# Reading a Serine-Rich Surface: What Does This Target Ask of a Binder?

How do you hold on to a surface made largely of serine? The target is a hypersensitive response-inducing protein from leotiomyceta, and the sequence shown may be one domain of it. The site is mostly strand: S26, S28, S37, S39, S56 and S128 offer small, polar side chains with little to grip. Greasy footholds are scattered among them: I30 and P31 in a loop, M58, A119 and V126 on strands. H32, Q35, E76 and Q121 add polar or charged spots. A binder must fill the greasy places without leaving the polar ones unsatisfied.

Target: MKFFMTAVSAAAVASATAVFSVSDFSASCIPHSSQCSYSFGVLQPGTMETTPVQCSKMLTASGTSNLPDVTDGTCENSSRTWTVTRSDAGLVFTVSQQVTPSSFQTGTYTIPADQLAVATQPNAQVESYTGPTSFDLN

The binder is a 72-residue minibinder with three helices.

Starting design: QKSKKQLEQVLEILKSFNGSGIKKHYYEIMDENGYDEDDEEDVEKFLKFIKKDYKEFFGDQPIYKKLKKVLQ

A model of the two together, with the target as the first chain:
Amino acid sequence: MKFFMTAVSAAAVASATAVFSVSDFSASCIPHSSQCSYSFGVLQPGTMETTPVQCSKMLTASGTSNLPDVTDGTCENSSRTWTVTRSDAGLVFTVSQQVTPSSFQTGTYTIPADQLAVATQPNAQVESYTGPTSFDLN
Amino acid sequence: QKSKKQLEQVLEILKSFNGSGIKKHYYEIMDENGYDEDDEEDVEKFLKFIKKDYKEFFGDQPIYKKLKKVLQ
Repeated sequence: MKFFMTAVSAAAVASATAVFSVSDFSASCIPHSSQCSYSFGVLQPGTMETTPVQCSKMLTASGTSNLPDVTDGTCENSSRTWTVTRSDAGLVFTVSQQVTPSSFQTGTYTIPADQLAVATQPNAQVESYTGPTSFDLN
Repeated sequence: QKSKKQLEQVLEILKSFNGSGIKKHYYEIMDENGYDEDDEEDVEKFLKFIKKDYKEFFGDQPIYKKLKKVLQ
């Protein structure tokens, strides 16, 4: 019987604190509109920060009514920035914050493609996120 | 006036879902489609439009449940 070296995998999971915690995440295209929106709160866990920073953007849909990439996401009263990039796996969601003049802290989460639903009506299609509204960025 | 208060309540709920730009966006849609935000009947019709859309596209999501509470 061969044993897998799963101890290395456990050590990789030993990161006790995510880089960022996301809350109240929502992403949808707006019915009967060319616009889609992203909205979320983001918190740096393990710090004195207790109130999530609010981040949002409304922008033109990709194609007919798909959630678009975001290259220039900003947050209210914060230097945090965020991006969304569509890939075959889903939407790669990244939040960054400058921590020194020359370094950044970055957290990433890939929103699985099966958590993106397309609702269809006779005259419209709307893509939206249907997964958990809270998740970690690592 | 009464429907205007409901519209503002709905738009505040939608800010938590669609972000801070949603209020301006829906007022632009009202203007583009000839809905007078100061006309009680126009606002009522527009609110029914929003409710119908969110039911049809997001009816299984928490956002619709929040809207339904405000709109009945």

In this design, helix 1 brings F17 and N18 to the serine strands, helix 2 sets I22 and H25 near I30 and M58, and helix 3 lays D53, F57 and F58 along P31, H32 and V126. All structures and binding outcomes here are computed, not measured, and may be mistaken. A mutant replaces the working design only if it is predicted to bind better; otherwise its mutations are dropped.

## 1. S20E/K45E/E56I

What happens when a loop serine and a helix 3 lysine both become glutamate, while a helix 3 glutamate becomes isoleucine?

Prediction: this mutant is expected to be a stronger binder, by a plain margin, and all three mutations are carried forward. S20 only grazes the target's S56 and E76; E20 puts a negative charge close to E76, which is also negative. Position 45 has no steady contact before or after. I56 rests against Q121, as E56 did. These contacts don't explain the gain, and nothing separates the three contributions.

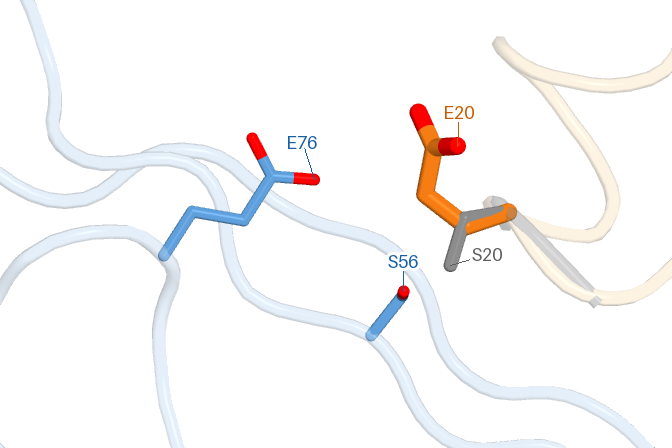
S20E, with the old side chain in gray, the new one in orange and the target's S56 and E76 in blue. Throughout, dashed lines are the polar contacts of just the one model drawn; the text counts only contacts that most of the models share.

## 2. Q6K/Q9E/D53E

Two helix 1 glutamines take on opposite charges, and D53 on helix 3 becomes the longer glutamate. Does one extra carbon matter?

Prediction: the mutant is expected to hurt binding badly. Yet E53 keeps the hydrogen bond to H32 and the contact with P31, and even leans on H32 as well. Positions 6 and 9 have no steady target contact in either version. The contacts leave the loss unexplained.

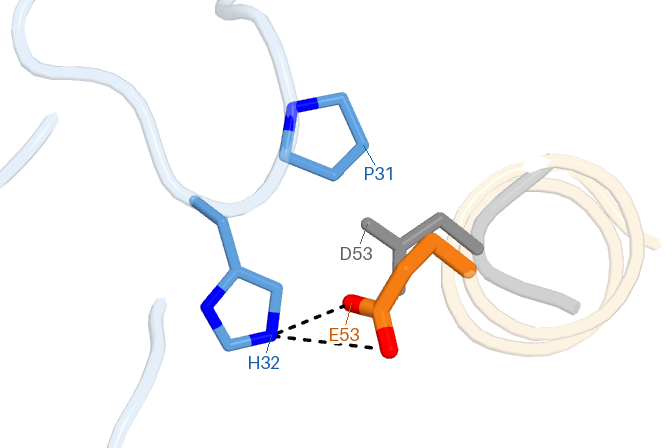
D53E beside the target's P31 and H32.

## 3. S16L/F58R

Now swap polarity in both directions: S16 on helix 1 becomes leucine, and F58 on helix 3 becomes arginine. What follows?

Prediction: a far weaker binder is expected. In the working design, S16 lightly touches S26 and S39, while F58 lies against S28, P31 and V126. The mutant's placement is too uncertain to read new contacts. A likely reason is that arginine brings charge to a spot where a greasy ring had been covering P31 and V126.

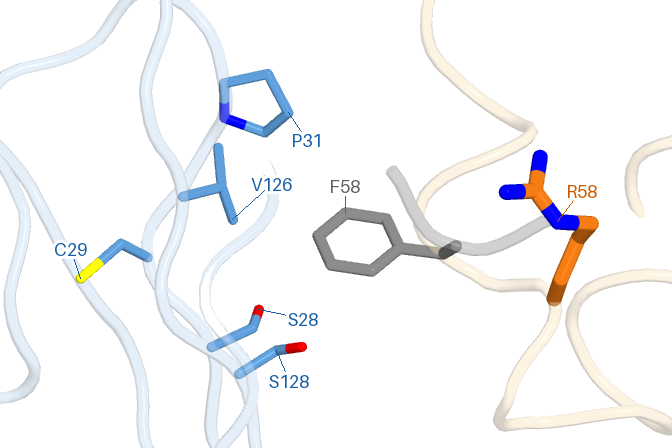
F58R, laid onto the earlier design's pose, with the target's S28, C29, P31, V126 and S128.

## 4. K15F/Q61L

Would more grease help? K15 on helix 1 becomes phenylalanine, and Q61, in the loop after helix 3, becomes leucine.

Prediction: this is expected to hurt, and by a large margin. Both original residues make only light contact, K15 with S39 and Q61 with S128 and Y129. The model doesn't settle on a dependable pose for the mutant. Perhaps greasy side chains simply gain little beside hydroxyl-bearing neighbors.

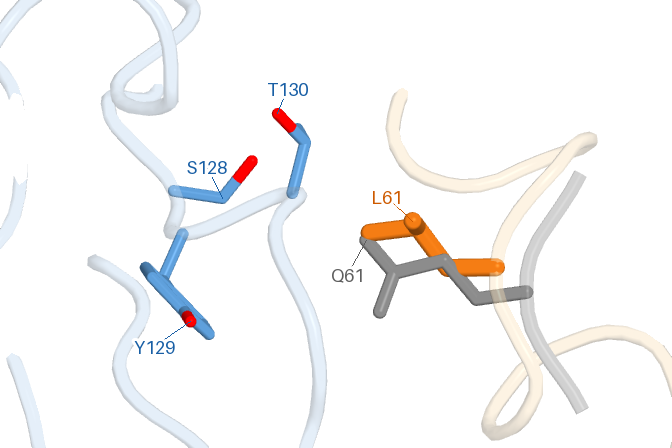
Q61L near the target's S128, Y129 and T130.

## 5. F49L/F57M

What if two helix 3 phenylalanines give up their rings, F49 for leucine and F57 for methionine?

Prediction: the mutant is expected to be a far stronger binder, and both mutations join the working design. L49 still rests on H32. M57 keeps P31, A119 and V126 but gives up Q121 and A124. Elsewhere, I29 gains S33 and D53 now leans on H32, while I22 loses M58, I56 loses Q121 and F58 loses S28. Contacts are traded rather than simply added, so one inference is that slimmer, more flexible side chains fit better here. The pair can't be split.

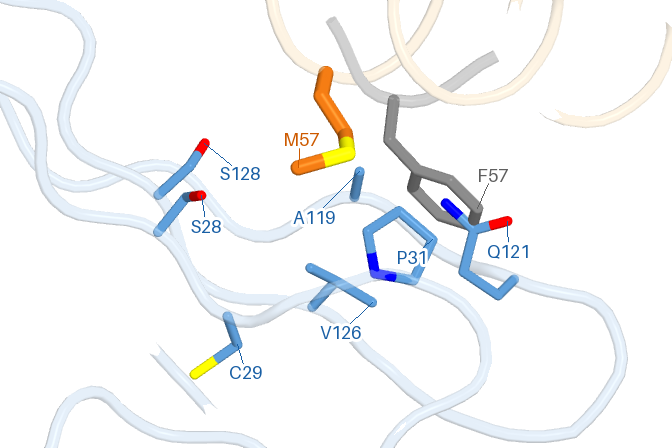
F57M among the target's S28, C29, P31, A119, Q121, V126 and S128.

## 6. E20K/L49D/F58W

E20 sits near a target glutamate, so why not reverse its charge? This mutant makes it lysine, and also turns L49 into aspartate and F58 into tryptophan.

Prediction: it is expected to be a far weaker binder. K20 does form a salt bridge with E76, but E20's backbone hydrogen bond to S56 is lost. D49 merely brushes H32, where L49 had rested. W58 shifts from S128 to P31. F17, I22 and Y26 pick up contacts with S28, M58 and P31, while H25 loses S33 and D53 no longer leans on P31 or H32. The new salt bridge, we may infer, doesn't repay losses elsewhere.

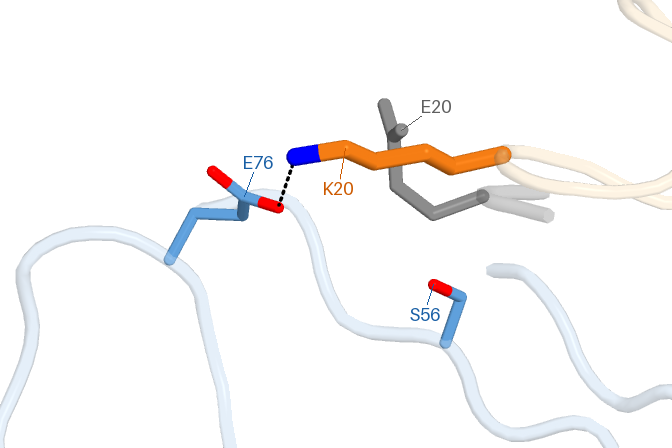
E20K with the target's S56 and E76.

## 7. F17Q/I56M

Can an amide stand in for a ring at F17 on helix 1, while I56 on helix 3 becomes methionine?

Prediction: binding is expected to suffer greatly. Q17 retains the backbone hydrogen bond to S26 and still lies against that serine. M56 lightly reaches A119, T120 and Q121, where I56 touched only A119. F17's loss of greasy, aromatic surface is a plausible cause, though the contacts themselves hardly show it.

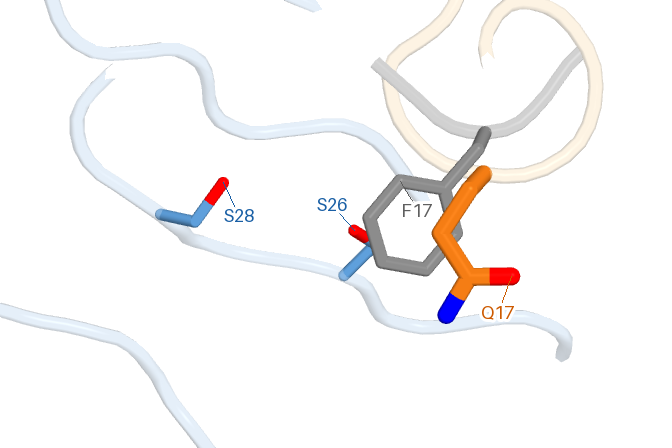
F17Q next to the target's S26 and S28.

## 8. S16M/Y54N

Here S16 on helix 1 becomes methionine, and Y54 on helix 3 becomes asparagine. Is a large ring needed at 54?

Prediction: the mutant is expected to be much the weaker binder. Y54 covers P31 in the working design, and S16 just meets S39. No trustworthy pose emerges for the mutant. Asparagine is smaller and has no ring, so it probably covers the proline poorly; the share owed to S16M is unknown.

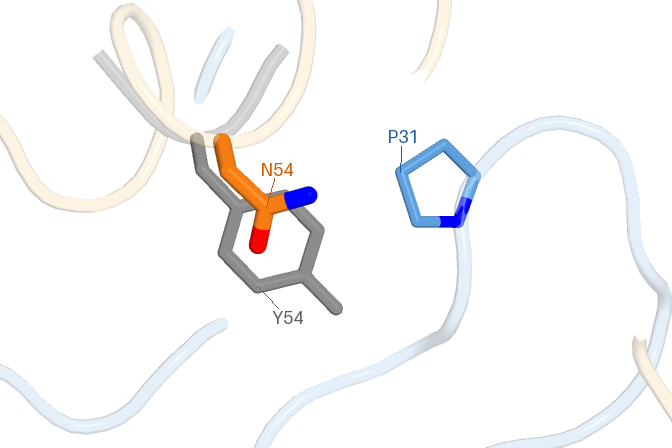
Y54N at the target's P31.

## 9. I29S/I56T/F58K

What do three more polar side chains do: serine at 29 on helix 2, and threonine at 56 and lysine at 58 on helix 3?

Prediction: a severe loss is expected. I29 had rested on S33, I56 had grazed A119 and F58 had lain against S128. The mutant's arrangement can't be read with confidence. Stripping greasy surface from three places at once is the likely trouble, but no single mutation can be blamed.

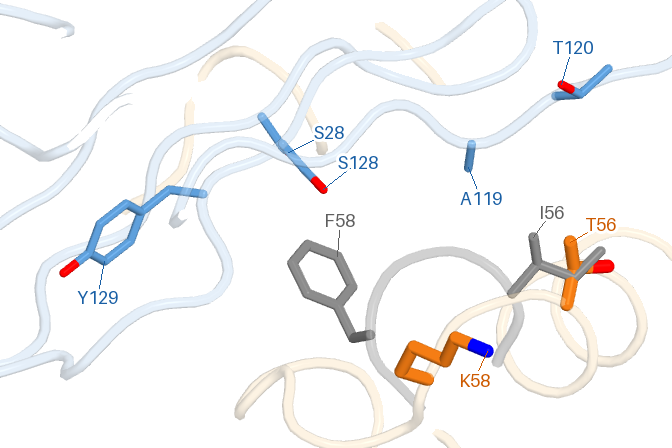
F58K and I56T, laid onto the earlier design's pose, with the target's S28, A119, T120, S128 and Y129.

## 10. N18Q/D53K/F58R

N18 on helix 1 gains one carbon as glutamine, D53 flips its charge as lysine, and F58 becomes arginine. Which contacts are at stake?

Prediction: this mutant is expected to hurt binding severely. N18 hydrogen-bonds to S37 through both backbone and side chain, D53 bonds to H32 and leans on P31, and F58 sits on S128. The model gives no firm pose to replace them. Losing the negative charge beside H32 may contribute.

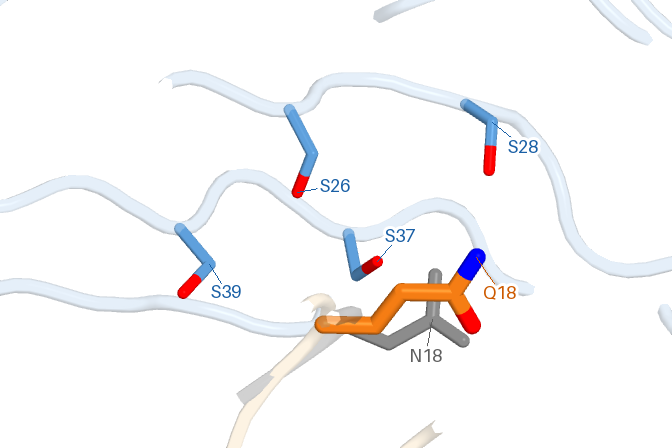
N18Q, laid onto the earlier design's pose, with the target's S26, S28, S37 and S39.

## 11. F17R/F58Y

One ring is lost and one is kept: F17 becomes arginine, and F58 becomes tyrosine. Where does that leave the binder?

Prediction: far weaker binding is expected. R17 holds its backbone hydrogen bond to S26, but its side chain no longer covers that serine. Y58 still lies on S128. Farther off, N18 loses its side-chain hydrogen bond to S37, Y54 leaves P31, and E20 is no longer close to E76. Replacing F17's greasy ring with a charge is the likelier culprit, though F58Y isn't cleared.

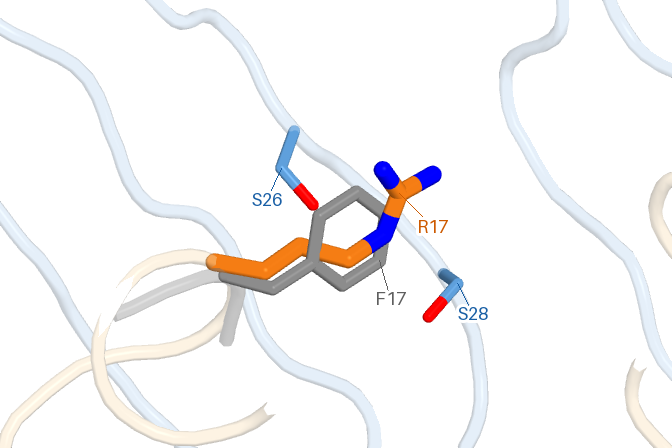
F17R beside the target's S26 and S28.

## 12. E20M/H25Y/I29V

Suppose the loop's E20 becomes methionine, and on helix 2, H25 becomes tyrosine and I29 the smaller valine. Are these gentle changes?

Prediction: they are expected to hurt badly. H25 touches I30, S33, Q35 and M58 and hydrogen-bonds to S33; I29 also meets S33, and E20's backbone bonds to S56. The mutant has no reliable pose. Tyrosine's greater bulk may not fit where histidine does, but the three mutations can't be told apart.

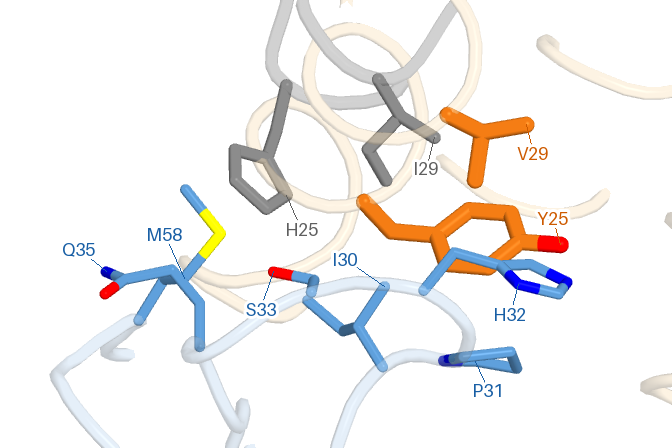
H25Y and I29V, laid onto the earlier design's pose, with the target's I30, P31, H32, S33, Q35 and M58.

## 13. G19L/H25Y

Tyrosine appears at 25 again, now with G19, in the loop after helix 1, changed to leucine. Does new company change the result?

Prediction: the mutant is again expected to be a far weaker binder. G19 lightly touches S39 and S56, and H25 holds the same loop-and-strand contacts as before. The pose is unresolved. Both mutations add bulk at close quarters, which is a reasonable suspicion rather than a shown cause.

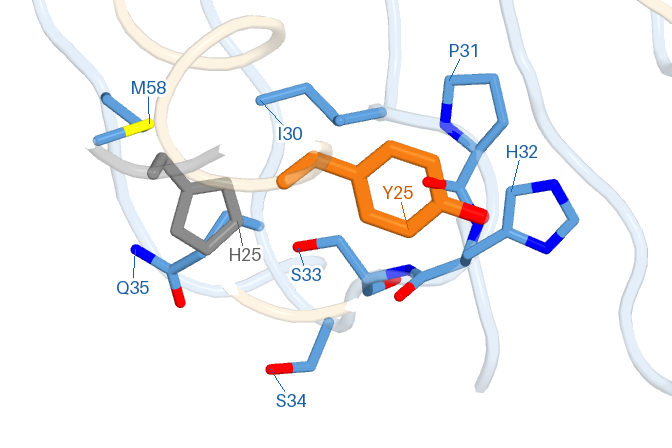
H25Y, laid onto the earlier design's pose, with the target's I30, P31, H32, S33, S34, Q35 and M58.

## 14. G19N/L49H/Y54N

What if the added groups are polar: asparagine at G19, histidine at L49 and asparagine at Y54?

Prediction: a large drop in binding is expected. L49 rests on H32, Y54 on P31, and G19 skims S39 and S56. Once more, the replacement contacts are too uncertain to describe. Less greasy cover on helix 3 is the probable weakness, with G19N's part unknown.

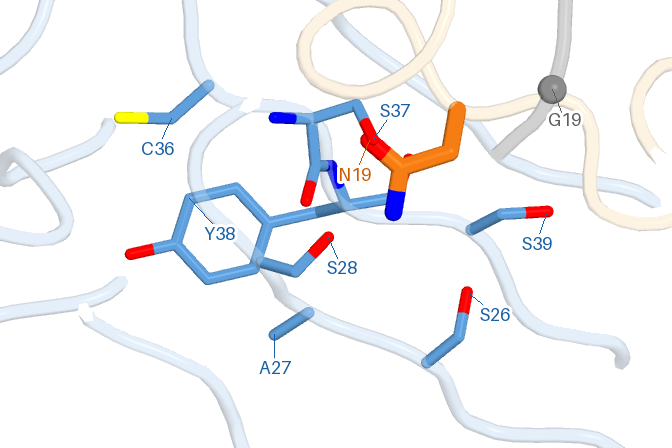
G19N, laid onto the earlier design's pose, with the target's S26, A27, S28, C36, S37, Y38 and S39.

## 15. I22V/Q61E

How much can one carbon and one charge do? I22 on helix 2 becomes valine, and Q61 becomes glutamate.

Prediction: together they are expected to weaken binding greatly. I22 lies against I30, and Q61's side chain hydrogen-bonds to the backbone of T130. The mutant's pose is not dependable. Valine is smaller and glutamate adds a charge; either could matter, and the pair doesn't say which.

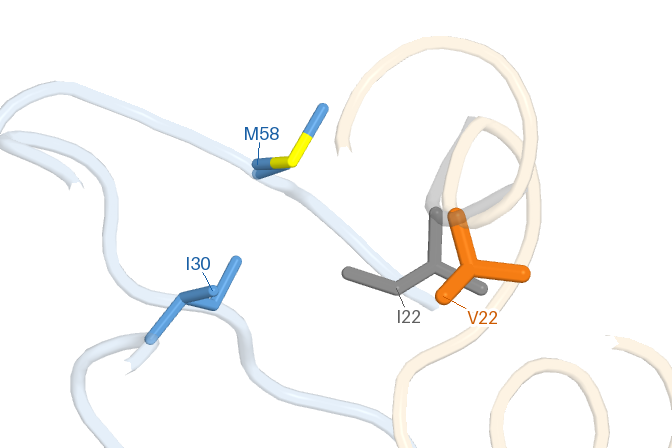
I22V, laid onto the earlier design's pose, with the target's I30 and M58.

## 16. Y26F/F58L

Take a hydroxyl from Y26 on helix 2 and the ring from F58 on helix 3. Is either missed?

Prediction: the mutant is expected to be far weaker. F26 still rests on I30, just as Y26 did. L58, however, has no steady target contact where F58 lay on S128, and I29 loses S33. The missing ring at 58 is the better-supported explanation, but only as an inference.

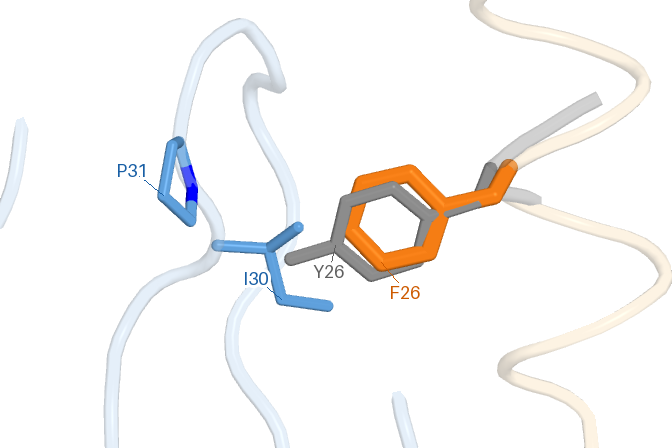
Y26F with the target's I30 and P31.

## 17. E20R/I29Y/F58Y

Now E20 becomes arginine, opposite in charge to E76, while I29 and F58 both become tyrosine. What should we expect?

Prediction: binding is expected to be hurt severely. The working design has E20's backbone bonded to S56, I29 against S33 and F58 on S128. None of these can be traced in the mutant, whose pose is unsure. Tyrosine is much bulkier than isoleucine, so crowding at 29 is possible.

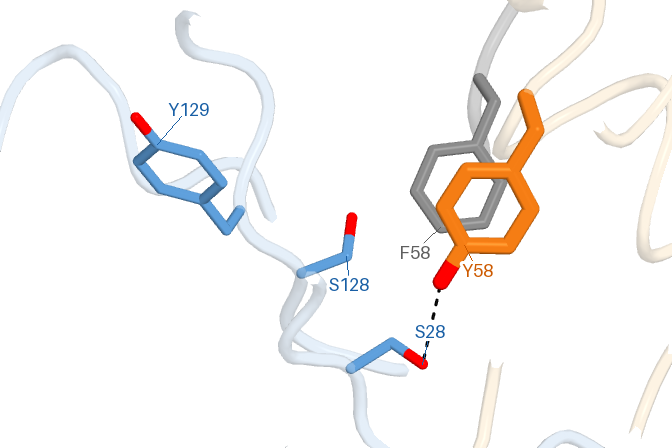
F58Y near the target's S28, S128 and Y129.

## 18. H25D/D53E

H25 becomes a small, negative aspartate, and D53 lengthens to glutamate. Can the site accept both?

Prediction: a far weaker binder is expected. H25 touches I30, S33, Q35 and M58 and bonds to S33; D53 bonds to H32 and leans on P31. The mutant offers no clear replacement for either set. Aspartate lacks histidine's ring and size, which probably leaves I30 and M58 less covered.

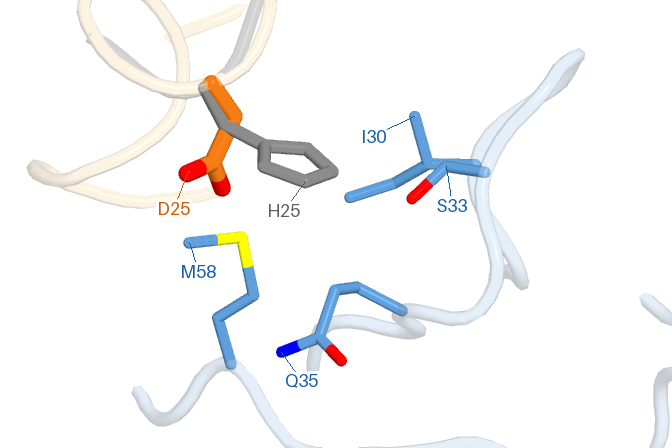
H25D, laid onto the earlier design's pose, with the target's I30, S33, Q35 and M58.

## The Design That Stands

The best predicted binder carries S20E, K45E, F49L, E56I and F57M, and is expected to be far stronger than the start.

Final design: QKSKKQLEQVLEILKSFNGEGIKKHYYEIMDENGYDEDDEEDVEEFLKLIKKDYKIMFGDQPIYKKLKKVLQ

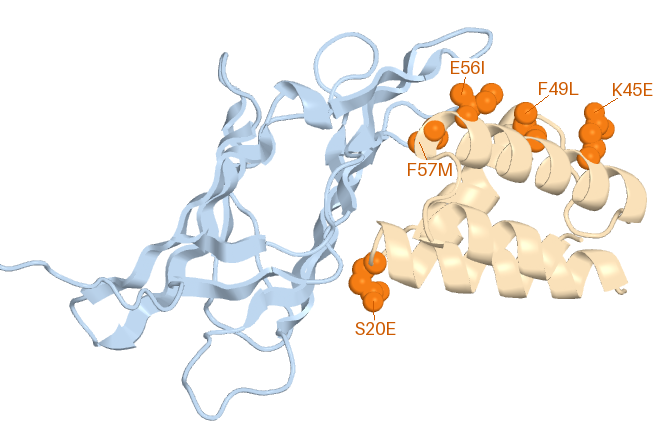
The whole final complex, with the target in pale blue, the binder in pale orange and the side chains that differ from the start as orange spheres.

## What Does This Target Want?

The predictions favor greasy side chains of the right size over the target's I30, P31 and H32. I22 and I29 serve on helix 2; L49, Y54 and M57 serve on helix 3. Even valine at 22 or 29 appears only in much weaker mutants. F17 and F58 look best left as phenylalanine: polar or charged replacements fare badly at both, and so do tryptophan, tyrosine and leucine at 58.

Among the serines, the predictions favor precise polar partners: N18 for S37, H25 for S33, and an uncharged Q61 for the backbone of T130. D53 suits H32 as a short acid; glutamate and lysine there both accompany large losses. At 20, glutamate is favored despite its closeness to E76, and lysine, arginine and methionine bring no gain, so matching charges is not a safe rule here.

What should a designer avoid? Chiefly, charge in place of the greasy contacts, and bulk at G19 or H25. Hold these lessons loosely, though: every mutant combines mutations, so no position's effect is cleanly isolated.